Single substitutions in a nanobody modelled against a STAS-like domain-containing protein

The target was a STAS-like domain-containing protein from Bacteroidales.

Target sequence: MVFTIATDYSIVTGLRHCDVSECSGEDFYHKKLNQAFAEAYQEKDKLTLVLDGVLGGYTPSFLDEAIGNLVYDFGLKTVKQYLEIVSRRESQWLVLINERTYPTWEERRKNGNKPMVTDNHPAWYRLTDEGLVCKVWLQK

Starting nanobody, numbered sequentially along the chain: QVQLVESGGGLVQPRGSLRLSCAASGFTDEIYLMSWYRQAPGKEREMVSTINNDSGSTNYSDSVKGRFTISRDNAKNTVYLHMNSLKPEDTAVYYCNAIYKSGSPWGQGTQVTVSS

Co-folded model of the target and the binder:
């Protein structure tokens, strides 16, 4: 299953949170990435997330928020099992995600340090001890 | 304005050595990661090496492992690529990249030519 940010979400991406920019990492996670990843997980398939094609590139905070929330809701082991990130022209993003986003957000998840929500979002998926659950986990 | 300036490229014989430098200036925020890329004629630009500014962790592409070493000089805000055992296939324009809080800018590149 392939998701290309530039064509399936937006050709231009913003900053970390909905309260400071359009097309934020928070917005992308709740509007697109969470549902796409949950579908791949349920179908025992991999989600291939393609970073190439976004005009002007990314800020680190966009990618950190989006991928970080995925780690928070599913755990790092599950994310690494079902997510493949492709960045052929700018593979430095893969290095940053592997060395900074993944370990930081797994630690955050283990300590119960909830993500910040700056907008109201519809229900989203989280992997719990009782399986995949969809609800509104956090409110603005 | 943030700027990355590469230097140290040139013509070198096979099995020779060369040191590239990338000087970073105008960065008001912490740089997270610095990287070297290269682009040979008719090929896509590819990552060569990275250094994590926080942990000091380094990464190398398989084609350069054991021959190239990335290092940094914190005092000068400069990253180096020490290239040893150079081969004709290392001929390319070498680009510096940095990731910092506001983005991931690129340098203009420096040419390395390895010919017998």
């Amino acid at each position: 299953m392939v998701f290309t940010i530039a064509t399936d979400y937006s050709i231009v991406t913003g900053l970390r949170h909905c309260d400071v920019s359009e097309c934020s990492g928070e917005d992308f996670y709740h509007k697109k990435l969470n549902q796409a990843f949950a579908e791949a997980y349920q179908e025992k398939d991999k989600l291939t997330l393609v970073l190439d094609g976004v005009l002007g590139g990314y800020t680190p905070s966009f990618l950190d928020e989006a991928i970080g929330n995925l780690v928070y809701d599913f755990g790092l082991k599950t994310v690494k099992q079902y997510l493949e990130i492709v960045s052929r022209r700018e593979s430095q993003w893969l290095v940053l995600i592997n060395e900074r986003t993944y370990p930081t957000w797994e630690e955050r998840r283990k300590n119960g340090n909830k993500p910040m929500v700056t907008d109201n979002h519809p229900a989203w998926y989280r992997l719990t001890d009782e399986g995949l659950v969809c609800k509104v986990w956090l409110q603005k | 304005q943030v700027q990355l300036v590469e230097s140290g490229g040139g013509l070198v014989q096979p099995r020779g050595s060369l040191r590239l430098s990338c000087a970073a200036s105008g960065f008001t925020d912490e740089i997270y990661l610095m990287s070297w890329y290269r682009q040979a004629p008719g090929k896509e630009r590819e990552m060569v090496s990275t250094i994590n500014n926080d942990s000091g962790s380094t990464n190398y592409s398989d084609s350069v492992k054991g021959r190239f070493t990335i290092s940094r000089d914190n005092a000068k805000n400069t990253v180096y690529l020490h290239m040893n055992s150079l081969k004709p296939e290392d001929t390319a324009v070498y680009y510096c990249n940095a990731i910092y809080k506001s983005g991931s800018p690129w340098g203009q590149g420096t040419q390395v030519t390895v010919s017998s």

All structures and effects described here come from comparing computational predictions, and none was measured.

The first variant, Ser104Ile, lowered predicted affinity relative to the starting design. Ser104, in the nanobody's CDR3, had formed a hydrogen bond with target Gln92 and rested against target Trp93. Isoleucine touched both residues but had no hydroxyl with which to keep the bond. Small contacts were gained and lost elsewhere, but the result suggested that added nonpolar surface was a poor exchange for a polar partner to Gln92. The starting design remained the baseline.

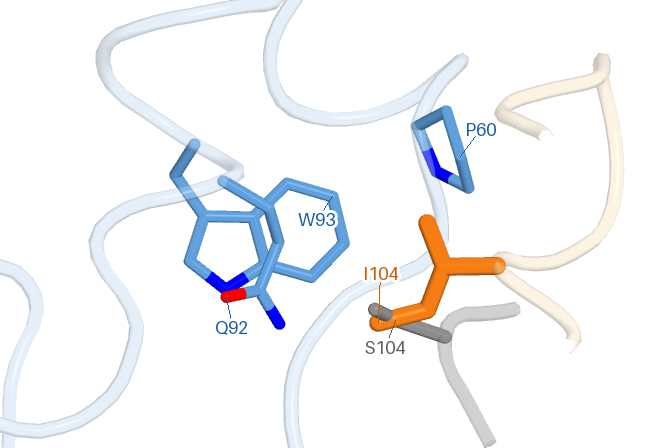
Ser104Ile beside target Pro60, Gln92 and Trp93, with the old side chain in gray, the new one in orange and target residues in blue. Throughout, dashed lines are the polar contacts of just the one model drawn; a bond that most other predictions lack is treated as absent in the text.

Ile99Tyr, also in CDR3, was strongly disfavored by the calculation. The isoleucine had sat against a largely nonpolar patch formed by target Pro60, Gln92, Trp93 and Leu96. With tyrosine, the nanobody could not be placed reliably on the target, so no new contacts could be assigned. A long, flat ring may have been unable to fit where the compact isoleucine did.

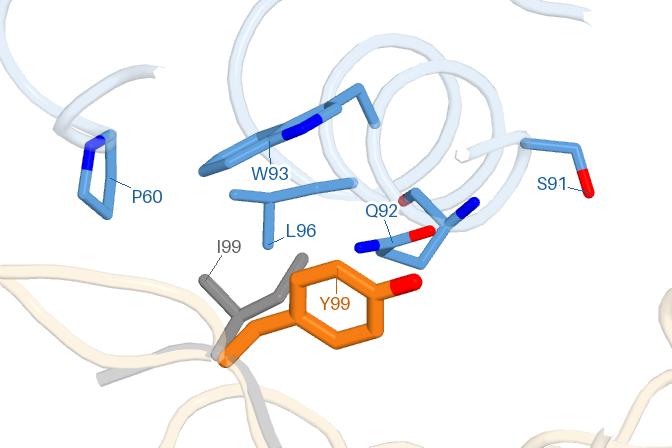
Ile99Tyr, laid onto the baseline pose, with target Pro60, Ser91, Gln92, Trp93 and Leu96.

Ile99Asp was predicted to destabilize the complex severely, and it too left the binding mode uncertain. Aspartate removed much of the hydrocarbon surface that had met target Pro60, Trp93 and Leu96. Burying its charge there, with no positive partner in the patch, would probably have been costly.

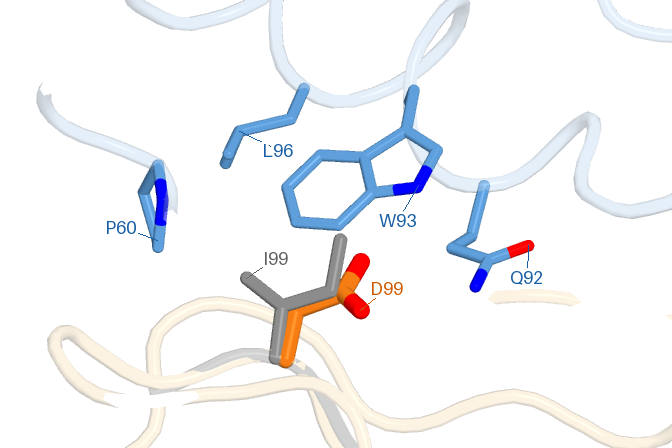
Ile99Asp, superimposed on the baseline pose, with target Pro60, Gln92, Trp93 and Leu96.

With Tyr32Asp, in CDR1, predicted affinity fell. The tyrosine had lain against target Pro60 and Arg100. Aspartate stayed in contact with the arginine and formed a salt bridge with it, but no longer reached the proline. Nanobody Lys101 gained a backbone hydrogen bond to target Ser61, while nanobody Tyr37 lost its bond to the backbone of target Gln92. The ring's broad contact seemed to be worth more than the new charge pair.

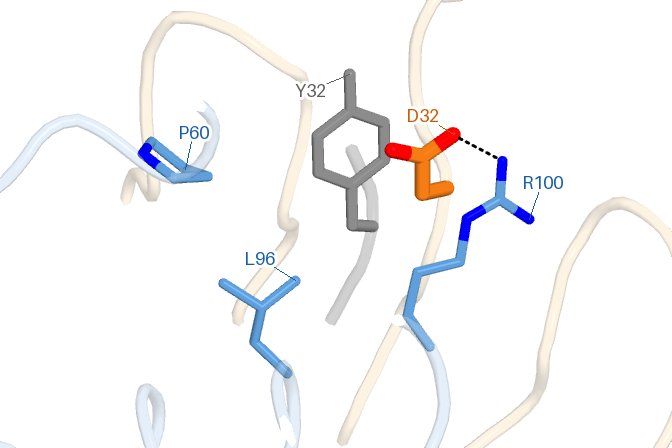
Tyr32Asp near target Pro60, Leu96 and Arg100.

The neighboring substitution Leu33Tyr was predicted to stabilize the complex. Leucine had contacted target Gln92 and Val95, whereas the longer tyrosine reached Leu96 and Arg100, farther along the same helix. Hydrogen bonds also appeared from nanobody Arg45 to the backbone of target Arg89, and from nanobody Trp106 to target Glu90. The gain could have come from the ring itself or from these more distant adjustments. This variant became the baseline.

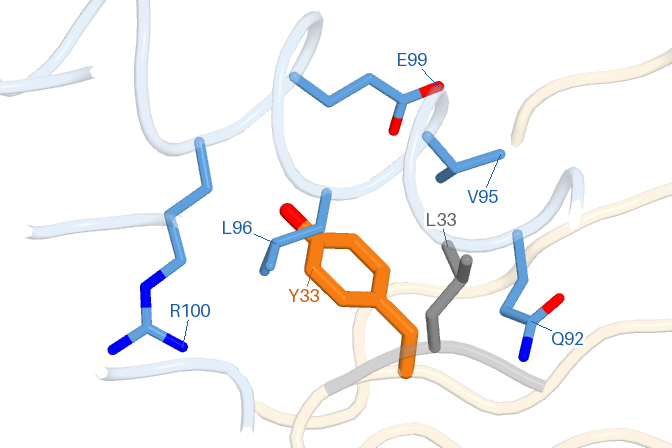
Leu33Tyr alongside target Gln92, Val95, Leu96, Glu99 and Arg100.

Lys101Pro, in CDR3, was expected to hurt binding substantially. The lysine had only grazed target Thr59 and Pro60, and proline kept just a marginal contact with the latter. More tellingly, nanobody Tyr32 and Ile99 both lost their contact with target Pro60. Proline restricts the backbone and lacks an amide hydrogen, so it may have reshaped the loop and displaced residues that mattered more than the one it replaced.

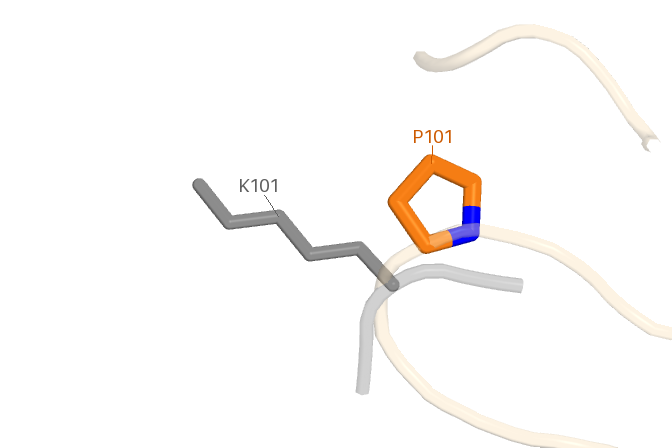
Lys101Pro, with no target residue close enough to be drawn.

Ser104Asn brought a steep fall in predicted affinity. In the baseline, the serine was hydrogen bonded to target Gln92 and lay against both that residue and Trp93, but the variant yielded no dependable arrangement of the complex. Asparagine can also form hydrogen bonds, so polarity alone was evidently insufficient, and the size and reach of the side chain probably mattered as well.

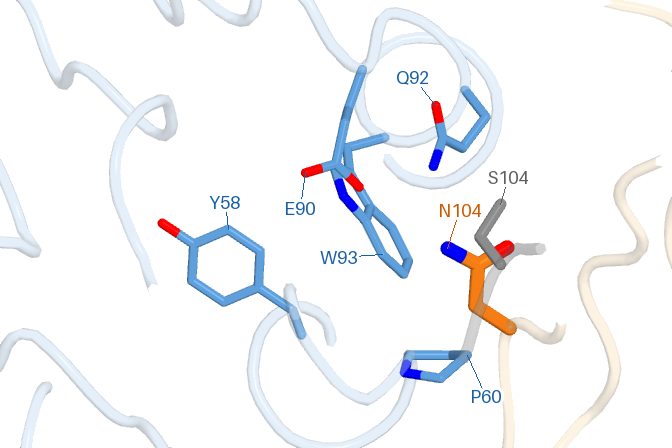
Ser104Asn with target Tyr58, Pro60, Glu90, Gln92 and Trp93.

Ile99Leu was heavily disfavored by the calculation. The baseline isoleucine touched target Pro60, Gln92 and Leu96, while the position of the leucine variant remained unresolved. The two side chains are nearly equal in volume and hydrophobicity but branch at different carbons, which pointed to a requirement for a particular shape.

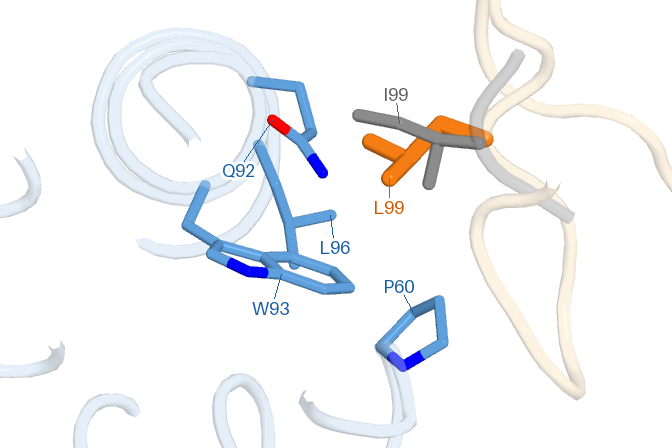
Ile99Leu facing target Pro60, Gln92, Trp93 and Leu96.

Ser104Arg was predicted to be strongly destabilizing. No trustworthy model of the complex emerged to show what replaced the serine's contacts with target Gln92 and Trp93. Although the acidic target Glu90 lay nearby, a long, charged side chain was apparently a poor substitute for a small hydroxyl held close to the surface.

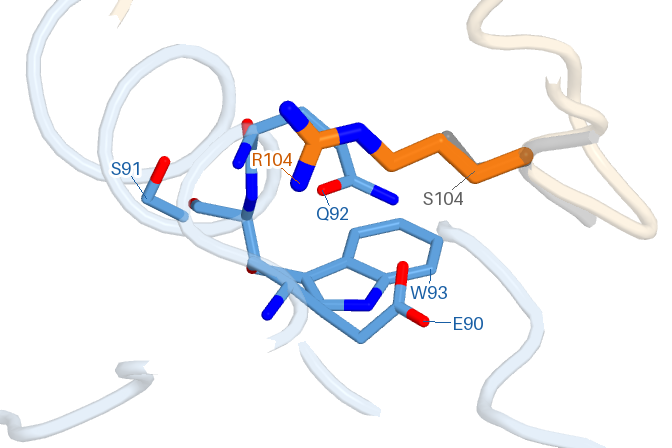
Ser104Arg, laid onto the baseline pose, with target Glu90, Ser91, Gln92 and Trp93.

Ser57Lys, in CDR2, left predicted affinity essentially unchanged. Neither serine nor lysine made a consistent contact with the target, which plausibly explained why extra length and charge were tolerated. Nanobody Tyr33 lost its contact with target Arg100 at no evident cost. The substitution was not carried forward.

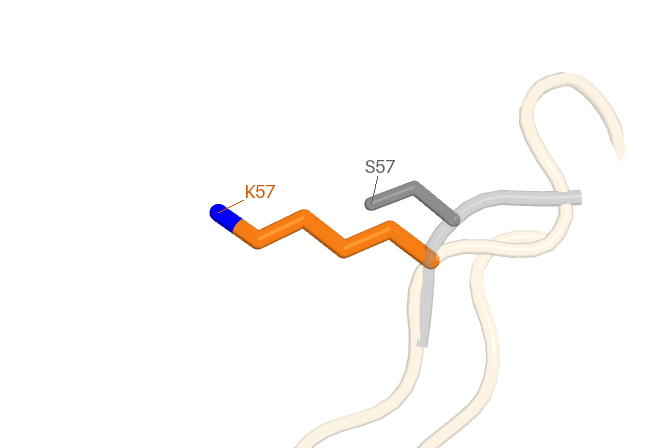
Ser57Lys, with no target residue near enough to appear.

For Asn97Ser, in CDR3, predicted affinity dropped sharply. The asparagine had rested against target Gln92, and in the starting design it had also formed a hydrogen bond with that residue. The serine variant could not be positioned with any certainty. Its shorter side chain may have left a gap beside the glutamine, on which several nanobody residues converged.

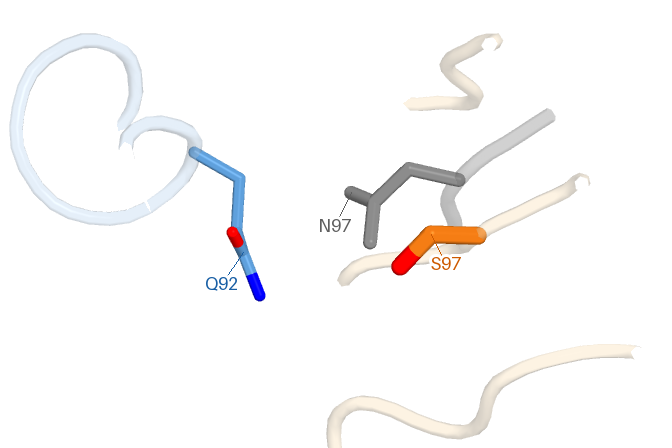
Asn97Ser next to target Gln92.

Ile99Val was expected to hurt binding greatly. Valine keeps the branching of isoleucine and is only one carbon smaller, yet the contacts with target Pro60, Gln92 and Leu96 gave way to an undetermined binding mode. Taken with the leucine result, this suggested that the site needed both the branching and the full length of isoleucine.

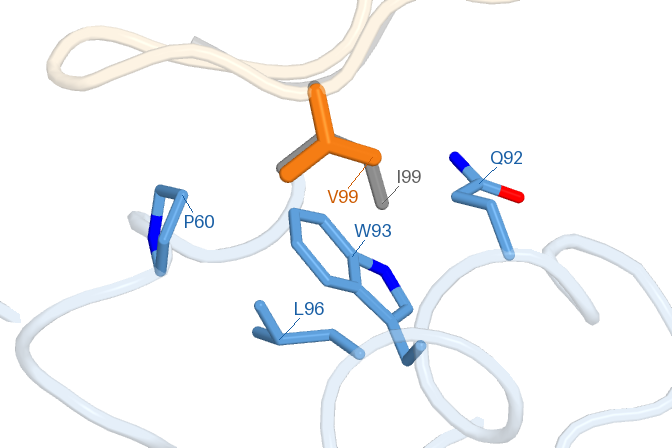
Ile99Val with target Pro60, Gln92, Trp93 and Leu96.

Ser104Thr was likewise strongly disfavored. Threonine retained a hydroxyl that could in principle have bonded to target Gln92, but the calculation did not settle on a complex. The added methyl group may have crowded the site or altered the loop. Simple bulk could not be the whole explanation, however, because the larger isoleucine had still given a defined complex, albeit with Leu33 in the background.

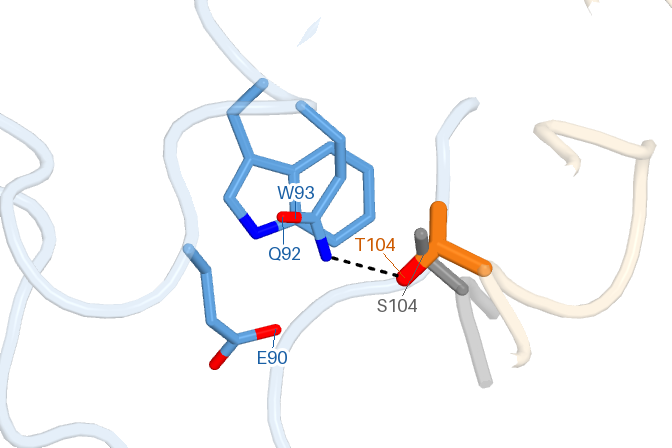
Ser104Thr near target Glu90, Gln92 and Trp93.

With Tyr100Val, in the nanobody's CDR3, predicted affinity rose. Both tyrosine and valine made only glancing contact with target Pro60, and the other change, the loss of contact between nanobody Tyr33 and target Arg100, did not explain the gain. Valine favors an extended backbone and might have steadied the loop next to Ile99, although this was conjecture. The variant, carrying Leu33Tyr/Tyr100Val, became the baseline.

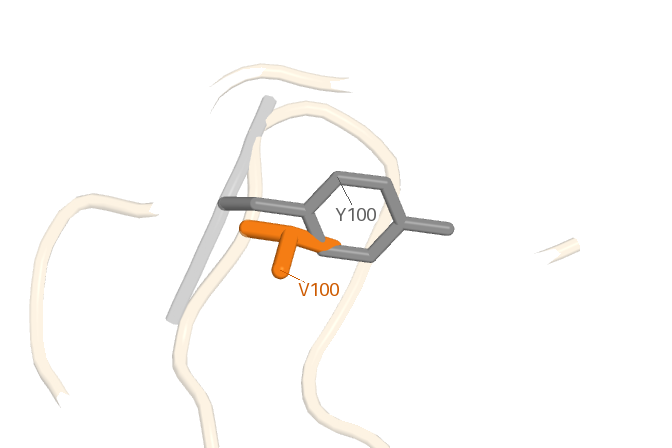
Tyr100Val, with no target residue within drawing distance.

Tyr33Leu, which restored the original CDR1 residue, was favored by the calculation. In the Val100 background, tyrosine had contacted target Val95, Leu96 and Glu99, and leucine returned to Gln92 and Val95. Nanobody Tyr37 gained hydrogen bonds to target Ser91 and Gln92, as did nanobody Asn52 to target Glu99. These may have outweighed the losses, which included the bond from nanobody Arg45 to the backbone of target Arg89. Because the opposite substitution had been favored earlier, the preference at position 33 appeared to depend on the residue at nanobody position 100, though variability in the predictions could also have contributed. The new baseline kept Leu33 and Val100.

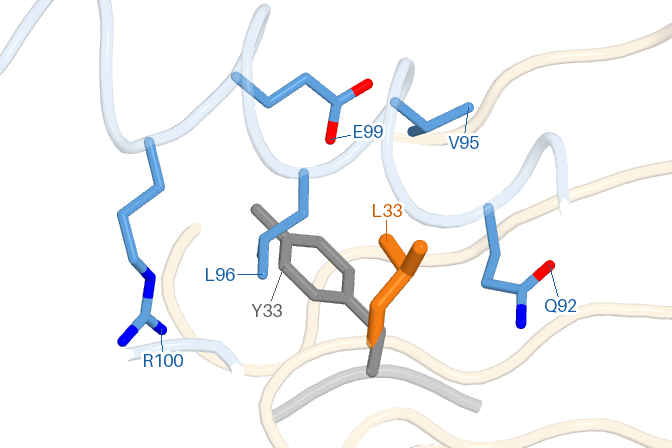
Tyr33Leu alongside target Gln92, Val95, Leu96, Glu99 and Arg100.

Ile99Ser was predicted to destabilize this complex markedly. Isoleucine had again been in contact with target Pro60, Gln92, Trp93 and Leu96, and with serine no reliable placement was found. A small polar side chain presumably left this nonpolar patch unfilled, and the isoleucine was retained.

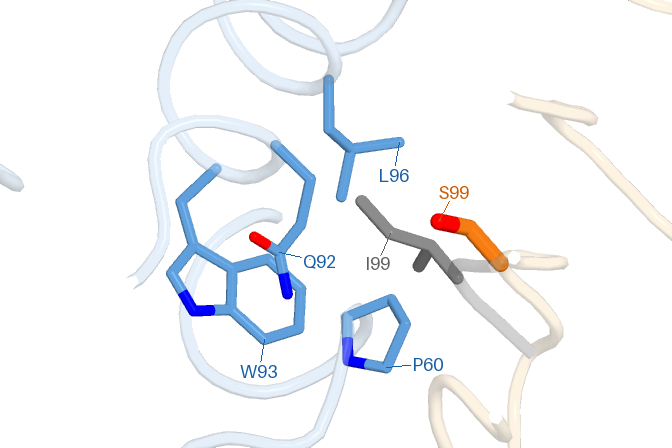
Ile99Ser facing target Pro60, Gln92, Trp93 and Leu96.

The best design overall differed from the start by Tyr100Val alone. Its predicted affinity was much higher than that of the starting nanobody, and its interface was modelled with confidence.

Final sequence: QVQLVESGGGLVQPRGSLRLSCAASGFTDEIYLMSWYRQAPGKEREMVSTINNDSGSTNYSDSVKGRFTISRDNAKNTVYLHMNSLKPEDTAVYYCNAIVKSGSPWGQGTQVTVSS

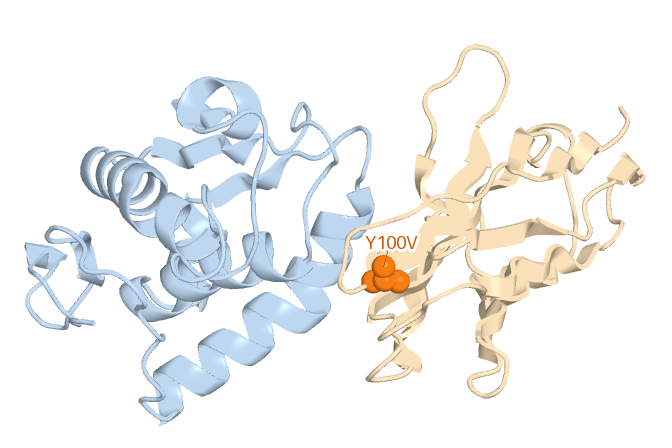
The final complex, with the target in pale blue, the nanobody in pale orange and the substituted Val100 side chain as orange spheres.

The predictions favored a binder that closely fitted the target helix running from Ser91 to Arg100, together with nearby Pro60. Nanobody position 99 called for isoleucine against target Pro60, Gln92, Trp93 and Leu96, since every replacement tried, even leucine or valine, was strongly disfavored. Target Gln92 was best served by polar partners of the right size, with serine at nanobody position 104 and asparagine at 97. The final model also had hydrogen bonds from framework Tyr37 to target Ser91 and Gln92, bonds from nanobody Asn52 and Asn59 to target Glu99, and contacts from nanobody Met47 and Thr50 to target Val95, although none of these nanobody positions was varied.

In CDR1, the calculations preferred an aromatic ring at position 32, spanning target Pro60 and Arg100, to an acidic partner for the arginine. Position 33 accepted leucine or tyrosine, with leucine favored once the nanobody carried Val100. The changes to avoid were any departure from Ile99, larger side chains at 104, a shorter one at 97 and proline at 101. The one lasting predicted gain came from valine at nanobody position 100, at the margin of the interface, with the central contacts left in place.